# Tuning a minibinder against HypA

The target is the hydrogenase maturation factor HypA from the Asgard group.

Target sequence: MHEYSLASAIVEQVKKIAQEHNASKVKTITVSADPYEMVIPDLLKEAYGIITDELELFKDSKLELLILPAEIICIDCDHKGEPSIDGDDEFAYNFRCAKCGSRDTHLNIRHLTIETVDLEIPE

Starting binder: QLDIDWDDVRVEYDDDFDRYRLRHEDDDDYLLFGMPDDDEGTYRGLALDQNQEVWYFYFTVDDDNRLVLLYEQ

Every structure and outcome here is a computer prediction, with nothing measured at the bench.

## The contacts near the target's Ala70 and N-terminus

Round 1 mutates the binder's glutamine 50 to lysine and glutamine 52 to glycine, and predicted binding is weaker. Loop residue Gln50 rests on the target's Ile85, while Gln52 in strand 5 lies against target Pro69 and Ala70 and hydrogen bonds to the Ala70 backbone. Glycine has no side chain for that job, but the variant cannot be placed reliably, so the cause is uncertain. The starting design remains the template, meaning the best design so far, on which each round builds.

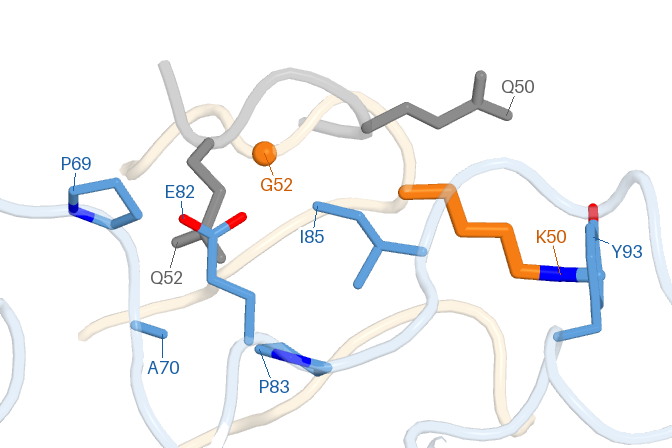
Glutamine 50 to lysine and glutamine 52 to glycine near target Pro69, Ala70 and Ile85, with old side chains gray, new ones orange and target residues blue. Only one of the repeated predictions is pictured each time, with dashes for its possible hydrogen bonds; the text counts only contacts that most of the models share.

Round 2 changes aspartate 38 to lysine, and computed binding goes down sharply. This binder loop residue sits against the target's Met1. No dependable complex emerges, though a lysine could plausibly be repelled by the target's positive amino terminus.

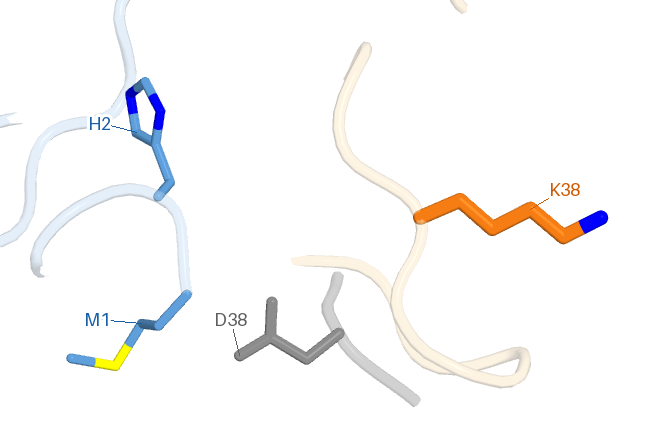
Aspartate 38 to lysine, overlaid on the earlier pose beside target Met1 and His2.

Round 3 tries aspartate 38 to valine, which is predicted to diminish binding. The fate of the contact with target Met1 is unclear. Still, a neutral residue costs less than a positive one, suggesting that this pose prefers a negative charge here. Neither replacement is kept.

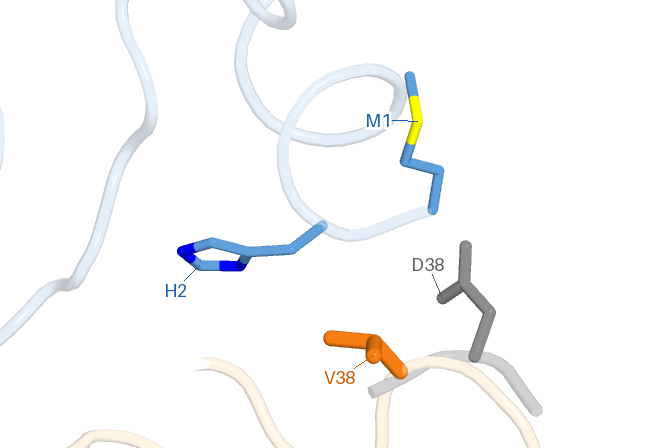
Aspartate 38 to valine, overlaid on the earlier pose beside target Met1 and His2.

## The sheet facing the target's Met38

Round 4 pairs arginine 19 to isoleucine with arginine 44 to phenylalanine, and predicted binding is much weaker. In the template, Arg19 on strand 2 hydrogen bonds to the backbone of target Tyr36. Arg44 on strand 4 forms a salt bridge with target Glu3, and both leans on target Met38 and bonds to its backbone. Hydrophobic side chains cannot supply those polar links, which may be why no convincing pose appears.

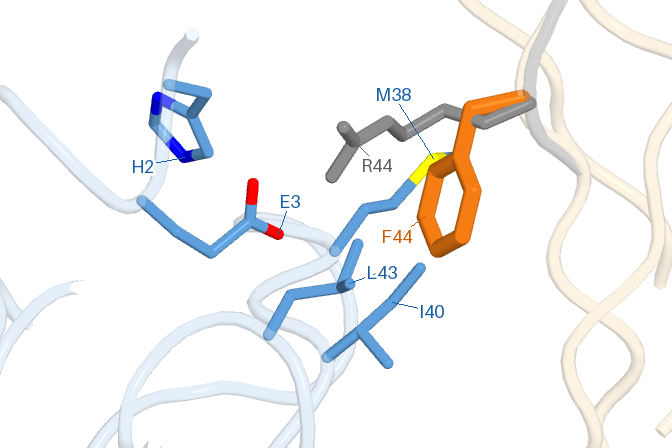
Arginine 44 to phenylalanine, superimposed on the earlier pose near target Glu3 and Met38.

In round 5, phenylalanine 33 to tyrosine and glutamine 52 to serine are together predicted to destabilize the complex. Phe33 on the binder's strand 3 only grazes target Met38 and Phe95. Serine may be too short to reach the target's Ala70 backbone, but the variant's placement is too uncertain to tell.

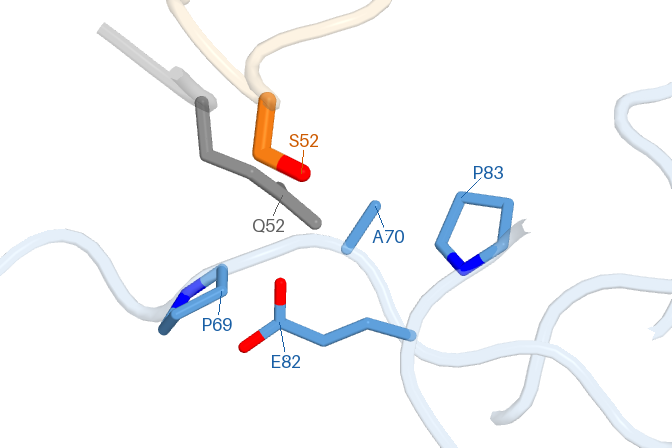
Glutamine 52 to serine near target Pro69 and Ala70.

Round 6 makes phenylalanine 33 to arginine and glutamine 50 to aspartate, and computed binding goes down. Both put charges where the template meets hydrophobic target residues, Met38 and Phe95 for the former and Ile85 for the latter. That mismatch is only an inference, since there is no trustworthy pose to inspect.

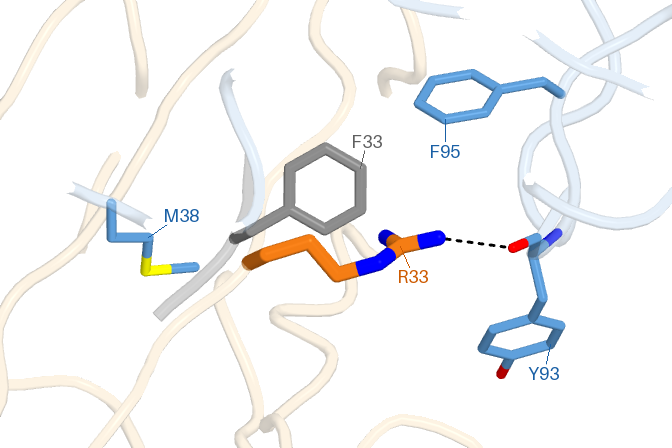
Phenylalanine 33 to arginine near target Met38, Tyr93 and Phe95.

Round 7 combines arginine 44 to phenylalanine with aspartate 49 to leucine, and predicted binding is far weaker. The binder's Asp49, on strand 4, merely brushes target Ile85. The variant has no reliable placement, and as in round 4, the loss of arginine's bonds to target Glu3 and Met38 is a reasonable suspect. The template is still the starting design.

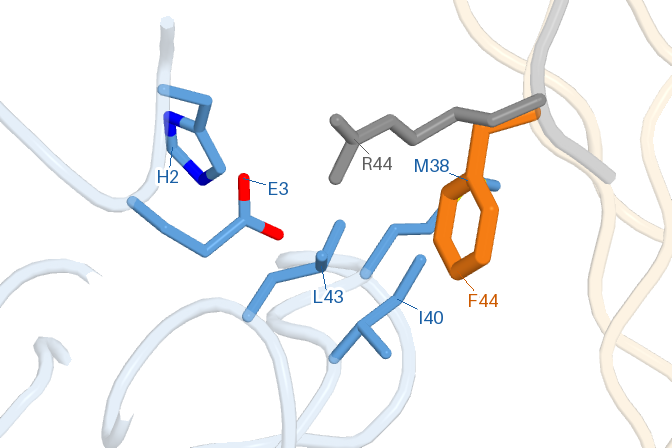
Arginine 44 to phenylalanine, set onto the earlier pose beside target Glu3, Met38 and Ile40.

## The sheet and its flanks at target Ile67 and Ile109

Round 8 brings phenylalanine 17 to isoleucine and valine 54 to arginine, and predicted binding is stronger. In a binder loop, Phe17 touches target Tyr36, Leu107 and Ile109, whereas Ile17 keeps only Ile109. On strand 5, Val54 hardly reaches target Pro35 and Ile67, but Arg54 settles against Ile67, presumably helped by its length. The binder's Arg19 also gains a salt bridge with target Glu37. Either mutation could be responsible, and both enter the template.

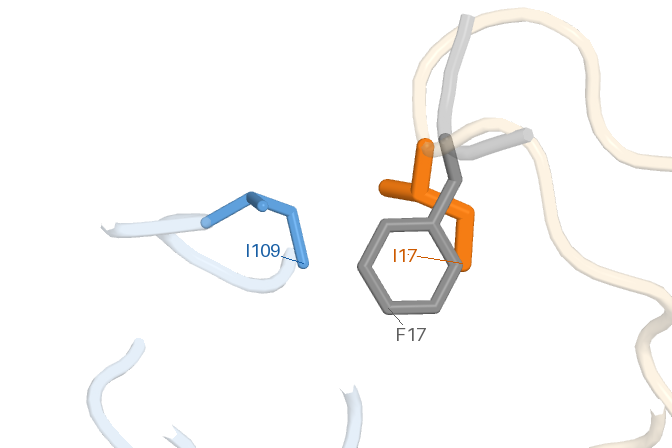
Phenylalanine 17 to isoleucine beside target Ile109, with the old binder overlaid on the new pose.

Round 9 takes phenylalanine 33 to glutamine and arginine 54 to valine, and computed binding drops steeply. The template's Phe33 now lies against target Tyr36, and its Arg54 against target Ile67. A polar glutamine and a short valine probably give up that packing, although no credible pose confirms it. The template stands.

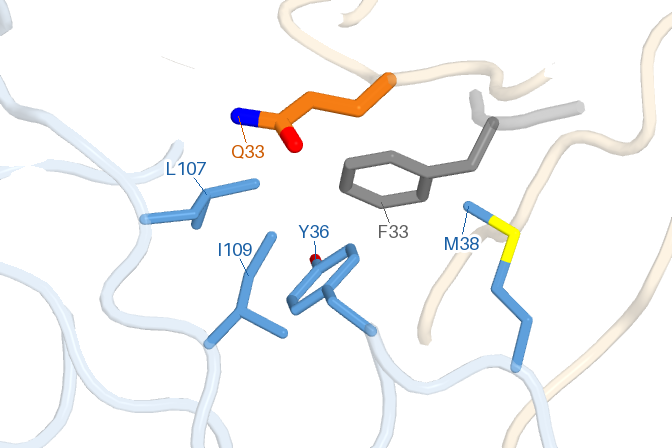
Phenylalanine 33 to glutamine near target Tyr36, Met38 and Leu107.

Round 10, arginine 44 to glutamate with leucine 46 to histidine, is predicted to destabilize the complex severely. In the template's pose, glutamate would face the like charge of target Glu3, and polar histidine would replace a strand 4 leucine nestled against target Pro35 and Met38. Either could hurt. The variant cannot be positioned with confidence and is set aside.

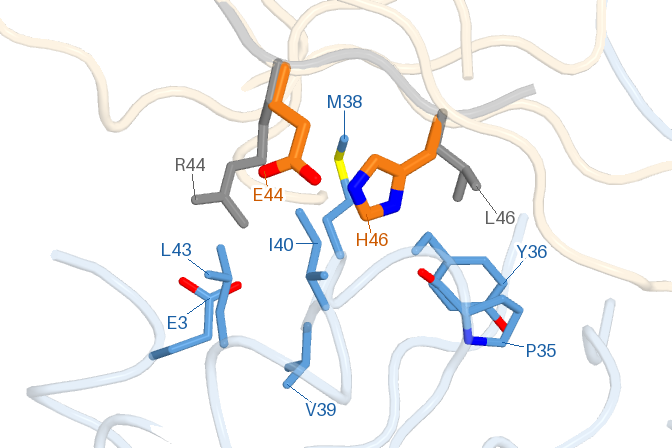
Arginine 44 to glutamate and leucine 46 to histidine, overlaid on the earlier pose near target Glu3, Pro35 and Met38.

## The target's Phe91 and Tyr93 loop

Round 11 introduces alanine 47 to phenylalanine and glutamine 50 to proline, and computed binding goes up. Ala47 on the binder's strand 4 has no lasting contact, but Phe47 reaches target Tyr93. Gln50 by now only skims target Ile85, while Pro50 sits against both Ile85 and Tyr93.

The pose shifts as well. Binder Leu46 and Leu48 gain target Tyr36, while binder Arg23, Asp38 and Gln52 stop packing against target Tyr93, Met1 and Ala70, respectively. The added hydrophobic contact appears to outweigh those losses, and both mutations are carried forward.

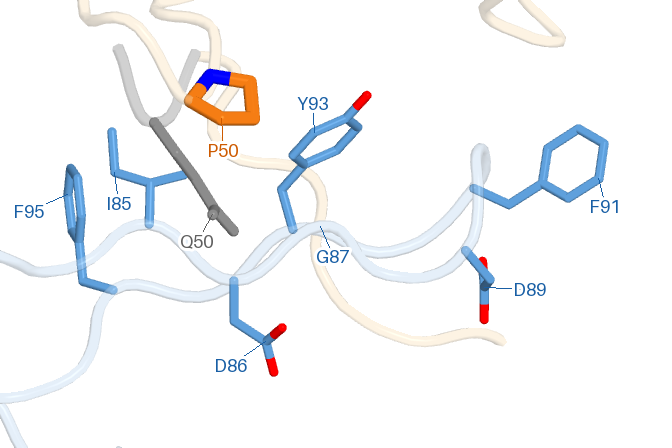
Glutamine 50 to proline near target Ile85 and Tyr93.

Round 12 changes isoleucine 4 to tryptophan, which is predicted to boost binding. Ile4, in the binder's N-terminal loop, makes no consistent contact, whereas Trp4 lies against target Phe91. The broad indole ring likely covers aromatic surface that isoleucine cannot reach. This lone mutation earns the credit and joins the template.

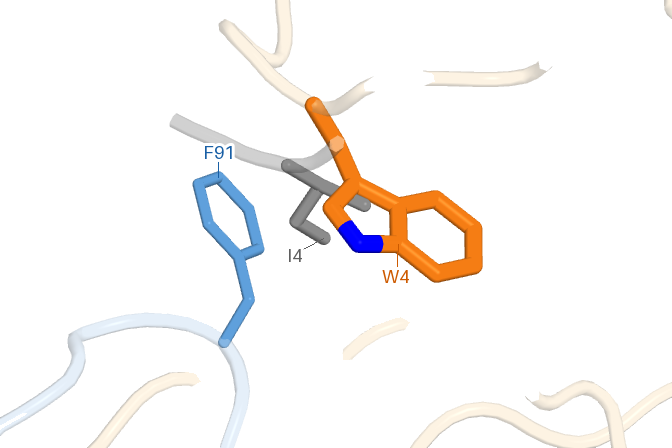
Isoleucine 4 to tryptophan beside target Phe91.

With isoleucine 17 to asparagine and leucine 31 to glutamine in round 13, predicted binding is much weaker. Binder Asn17 still touches target Ile109. The binder's loop position 31, however, trades packing against target Tyr93 and Phe95 for a backbone-to-backbone hydrogen bond with Tyr93, and binder Tyr56 loses its bond to the target's Val39 backbone. Polar amides seem poor substitutes on these greasy surfaces, and neither is kept.

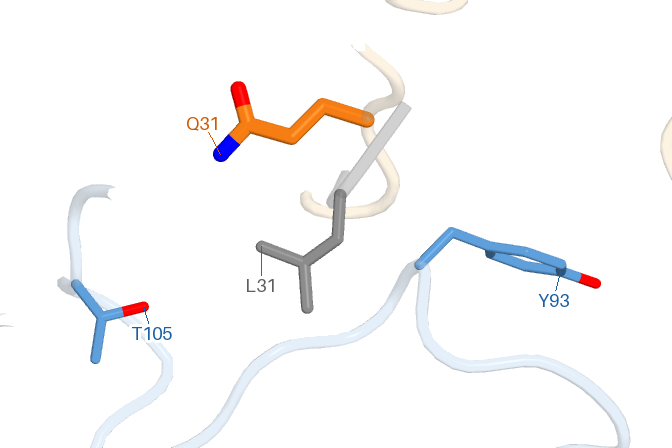
Leucine 31 to glutamine near target Tyr93 and Thr105, with the old binder overlaid on the new pose.

Round 14 tests isoleucine 17 to methionine and phenylalanine 47 to leucine, and computed binding falls a long way. Binder Met17 adds target Leu107 to its Ile109 contact. But the template's Phe47 now spans target Phe91 and Tyr93, and Leu47 holds only Tyr93. Binder Leu2 also leaves Phe91, and binder Leu48 loses its backbone hydrogen bond to Tyr93. The ring may help seat this target loop, though the pair of mutations leaves that unproven.

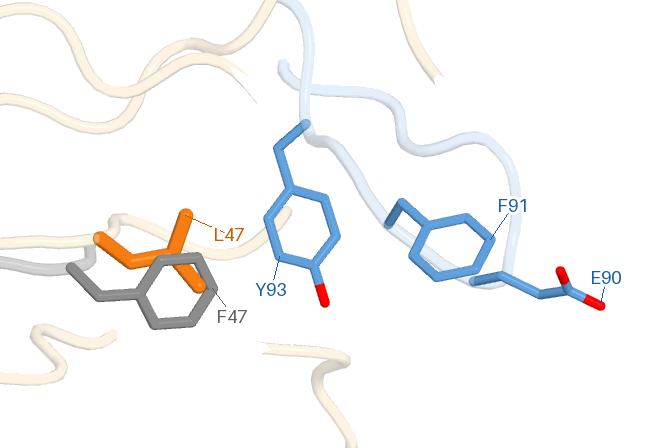
Phenylalanine 47 to leucine near target Phe91 and Tyr93.

In round 15, tyrosine 30 to arginine and glutamine 73 to alanine are predicted to diminish binding. The binder's loop residue Tyr30 has no stable contact, while Arg30 lies on target Phe91 and bonds to its backbone. At the binder's C-terminus, Ala73 gives up a faint touch on target Ile40. The cost may lie with binder Leu48, which loses its packing on target Pro35 and its bond to target Tyr93.

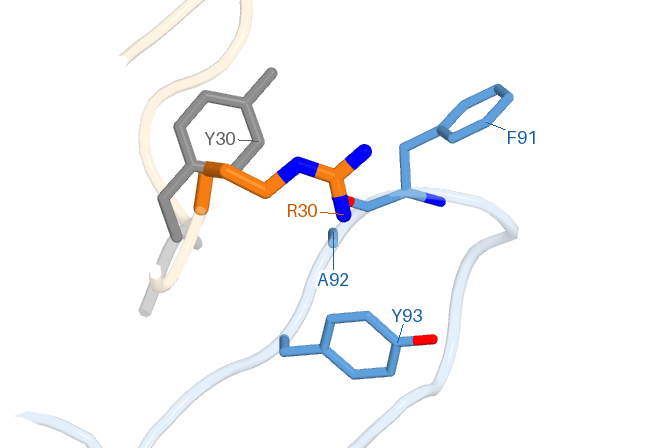
Tyrosine 30 to arginine near target Phe91, Ala92 and Tyr93.

Round 16 mutates leucine 31 to phenylalanine and aspartate 49 to valine, and predicted binding is far weaker. Binder Phe31 keeps target Tyr93 and Phe95 and adds Pro83 and Leu107. Binder position 49 goes from grazing Tyr93 to a backbone hydrogen bond with it. Yet binder Leu2 and Trp4 both come off target Phe91, and binder Leu46 leaves target Tyr36, so the local gains may displace more valuable packing. The template remains that of round 12.

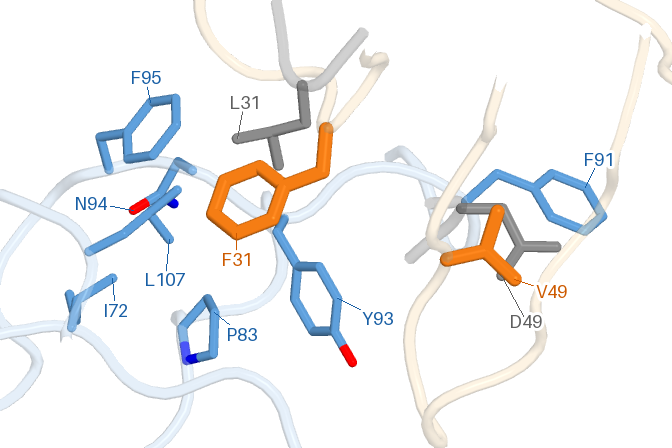
Leucine 31 to phenylalanine and aspartate 49 to valine near target Pro83, Tyr93, Phe95 and Leu107.

## The N-termini of target and binder

Round 17 changes arginine 44 to isoleucine, and computed binding goes down. Binder Ile44 fits against target Met38 and Ile40 but forfeits the Glu3 salt bridge and the Met38 backbone bond. Binder Asp38 picks up bonds to the backbone of target Met1 and His2, while binder Leu2 and Phe47 lose target Phe91. Packing alone apparently cannot replace arginine's polar links, so Arg44 stays.

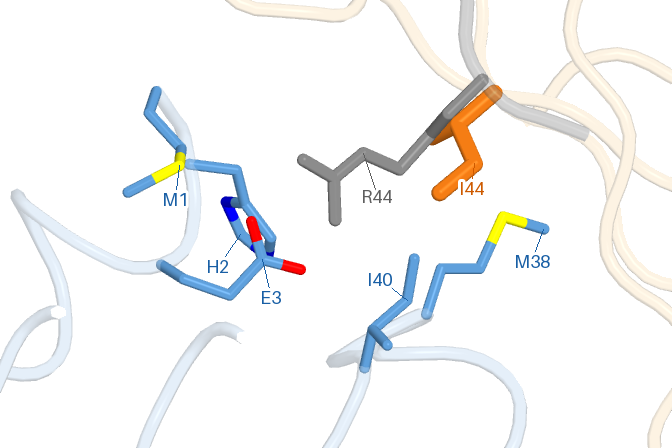
Arginine 44 to isoleucine near target Glu3, Met38 and Ile40.

Round 18, aspartate 3 to phenylalanine, is predicted to destabilize the complex. Both residues at this binder loop position only skim target Phe91, so the ring adds little. Meanwhile binder Leu2 and Phe47 lose Phe91, and binder Leu48 loses its bond to target Tyr93, which suggests that the mutation unsettles the existing fit.

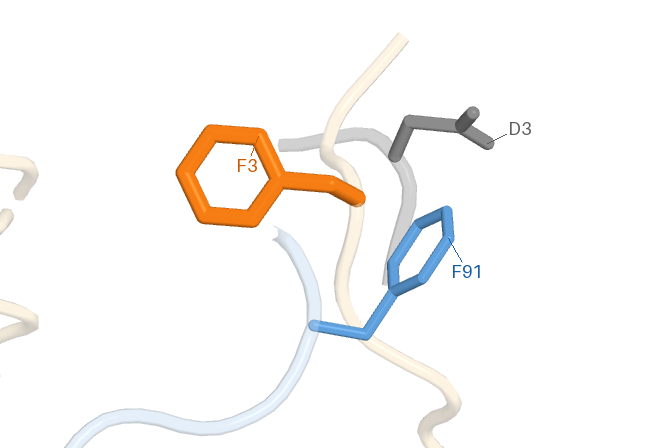
Aspartate 3 to phenylalanine beside target Phe91.

## The whole interface

The best design is the round 12 template, with predicted binding far stronger than at the start and a confidently modelled interface. It carries Trp4, Ile17, Phe47, Pro50 and Arg54.

Final binder: QLDWDWDDVRVEYDDDIDRYRLRHEDDDDYLLFGMPDDDEGTYRGLFLDPNQERWYFYFTVDDDNRLVLLYEQ

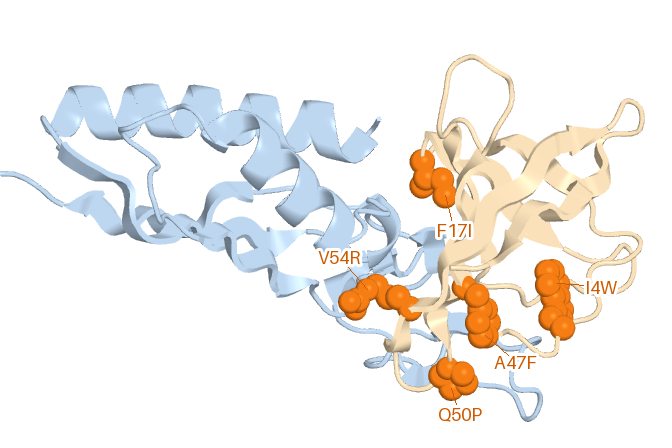
The final complex, with the target pale blue, the binder pale orange and the side chains that differ from the start as orange spheres.

The predictions favor a binder that anchors the target's Pro35 to Ile40 stretch with both polar bonds and packing. Binder Arg44 pairs with target Glu3 and the Met38 backbone, binder Arg19 with target Glu37 and the Tyr36 backbone, and binder Tyr56 with the target's Val39 backbone. The binder's Phe33, Met35, Leu46 and Leu48 supply the hydrophobic surface alongside.

They also favor aromatic and nonpolar cover for the target's Phe91 and Tyr93, from binder Trp4, Phe47 and Pro50 together with Leu2 and Leu31. On the flanks, binder Ile17 and Arg54 rest on target Ile109 and Ile67, and binder Gln52 bonds to the target's Ala70 backbone.

The computed results argue against replacing Arg44, putting polar residues on the hydrophobic contacts, or buying a new contact at the expense of the packing around target Phe91 or the backbone bond from binder Leu48 to target Tyr93.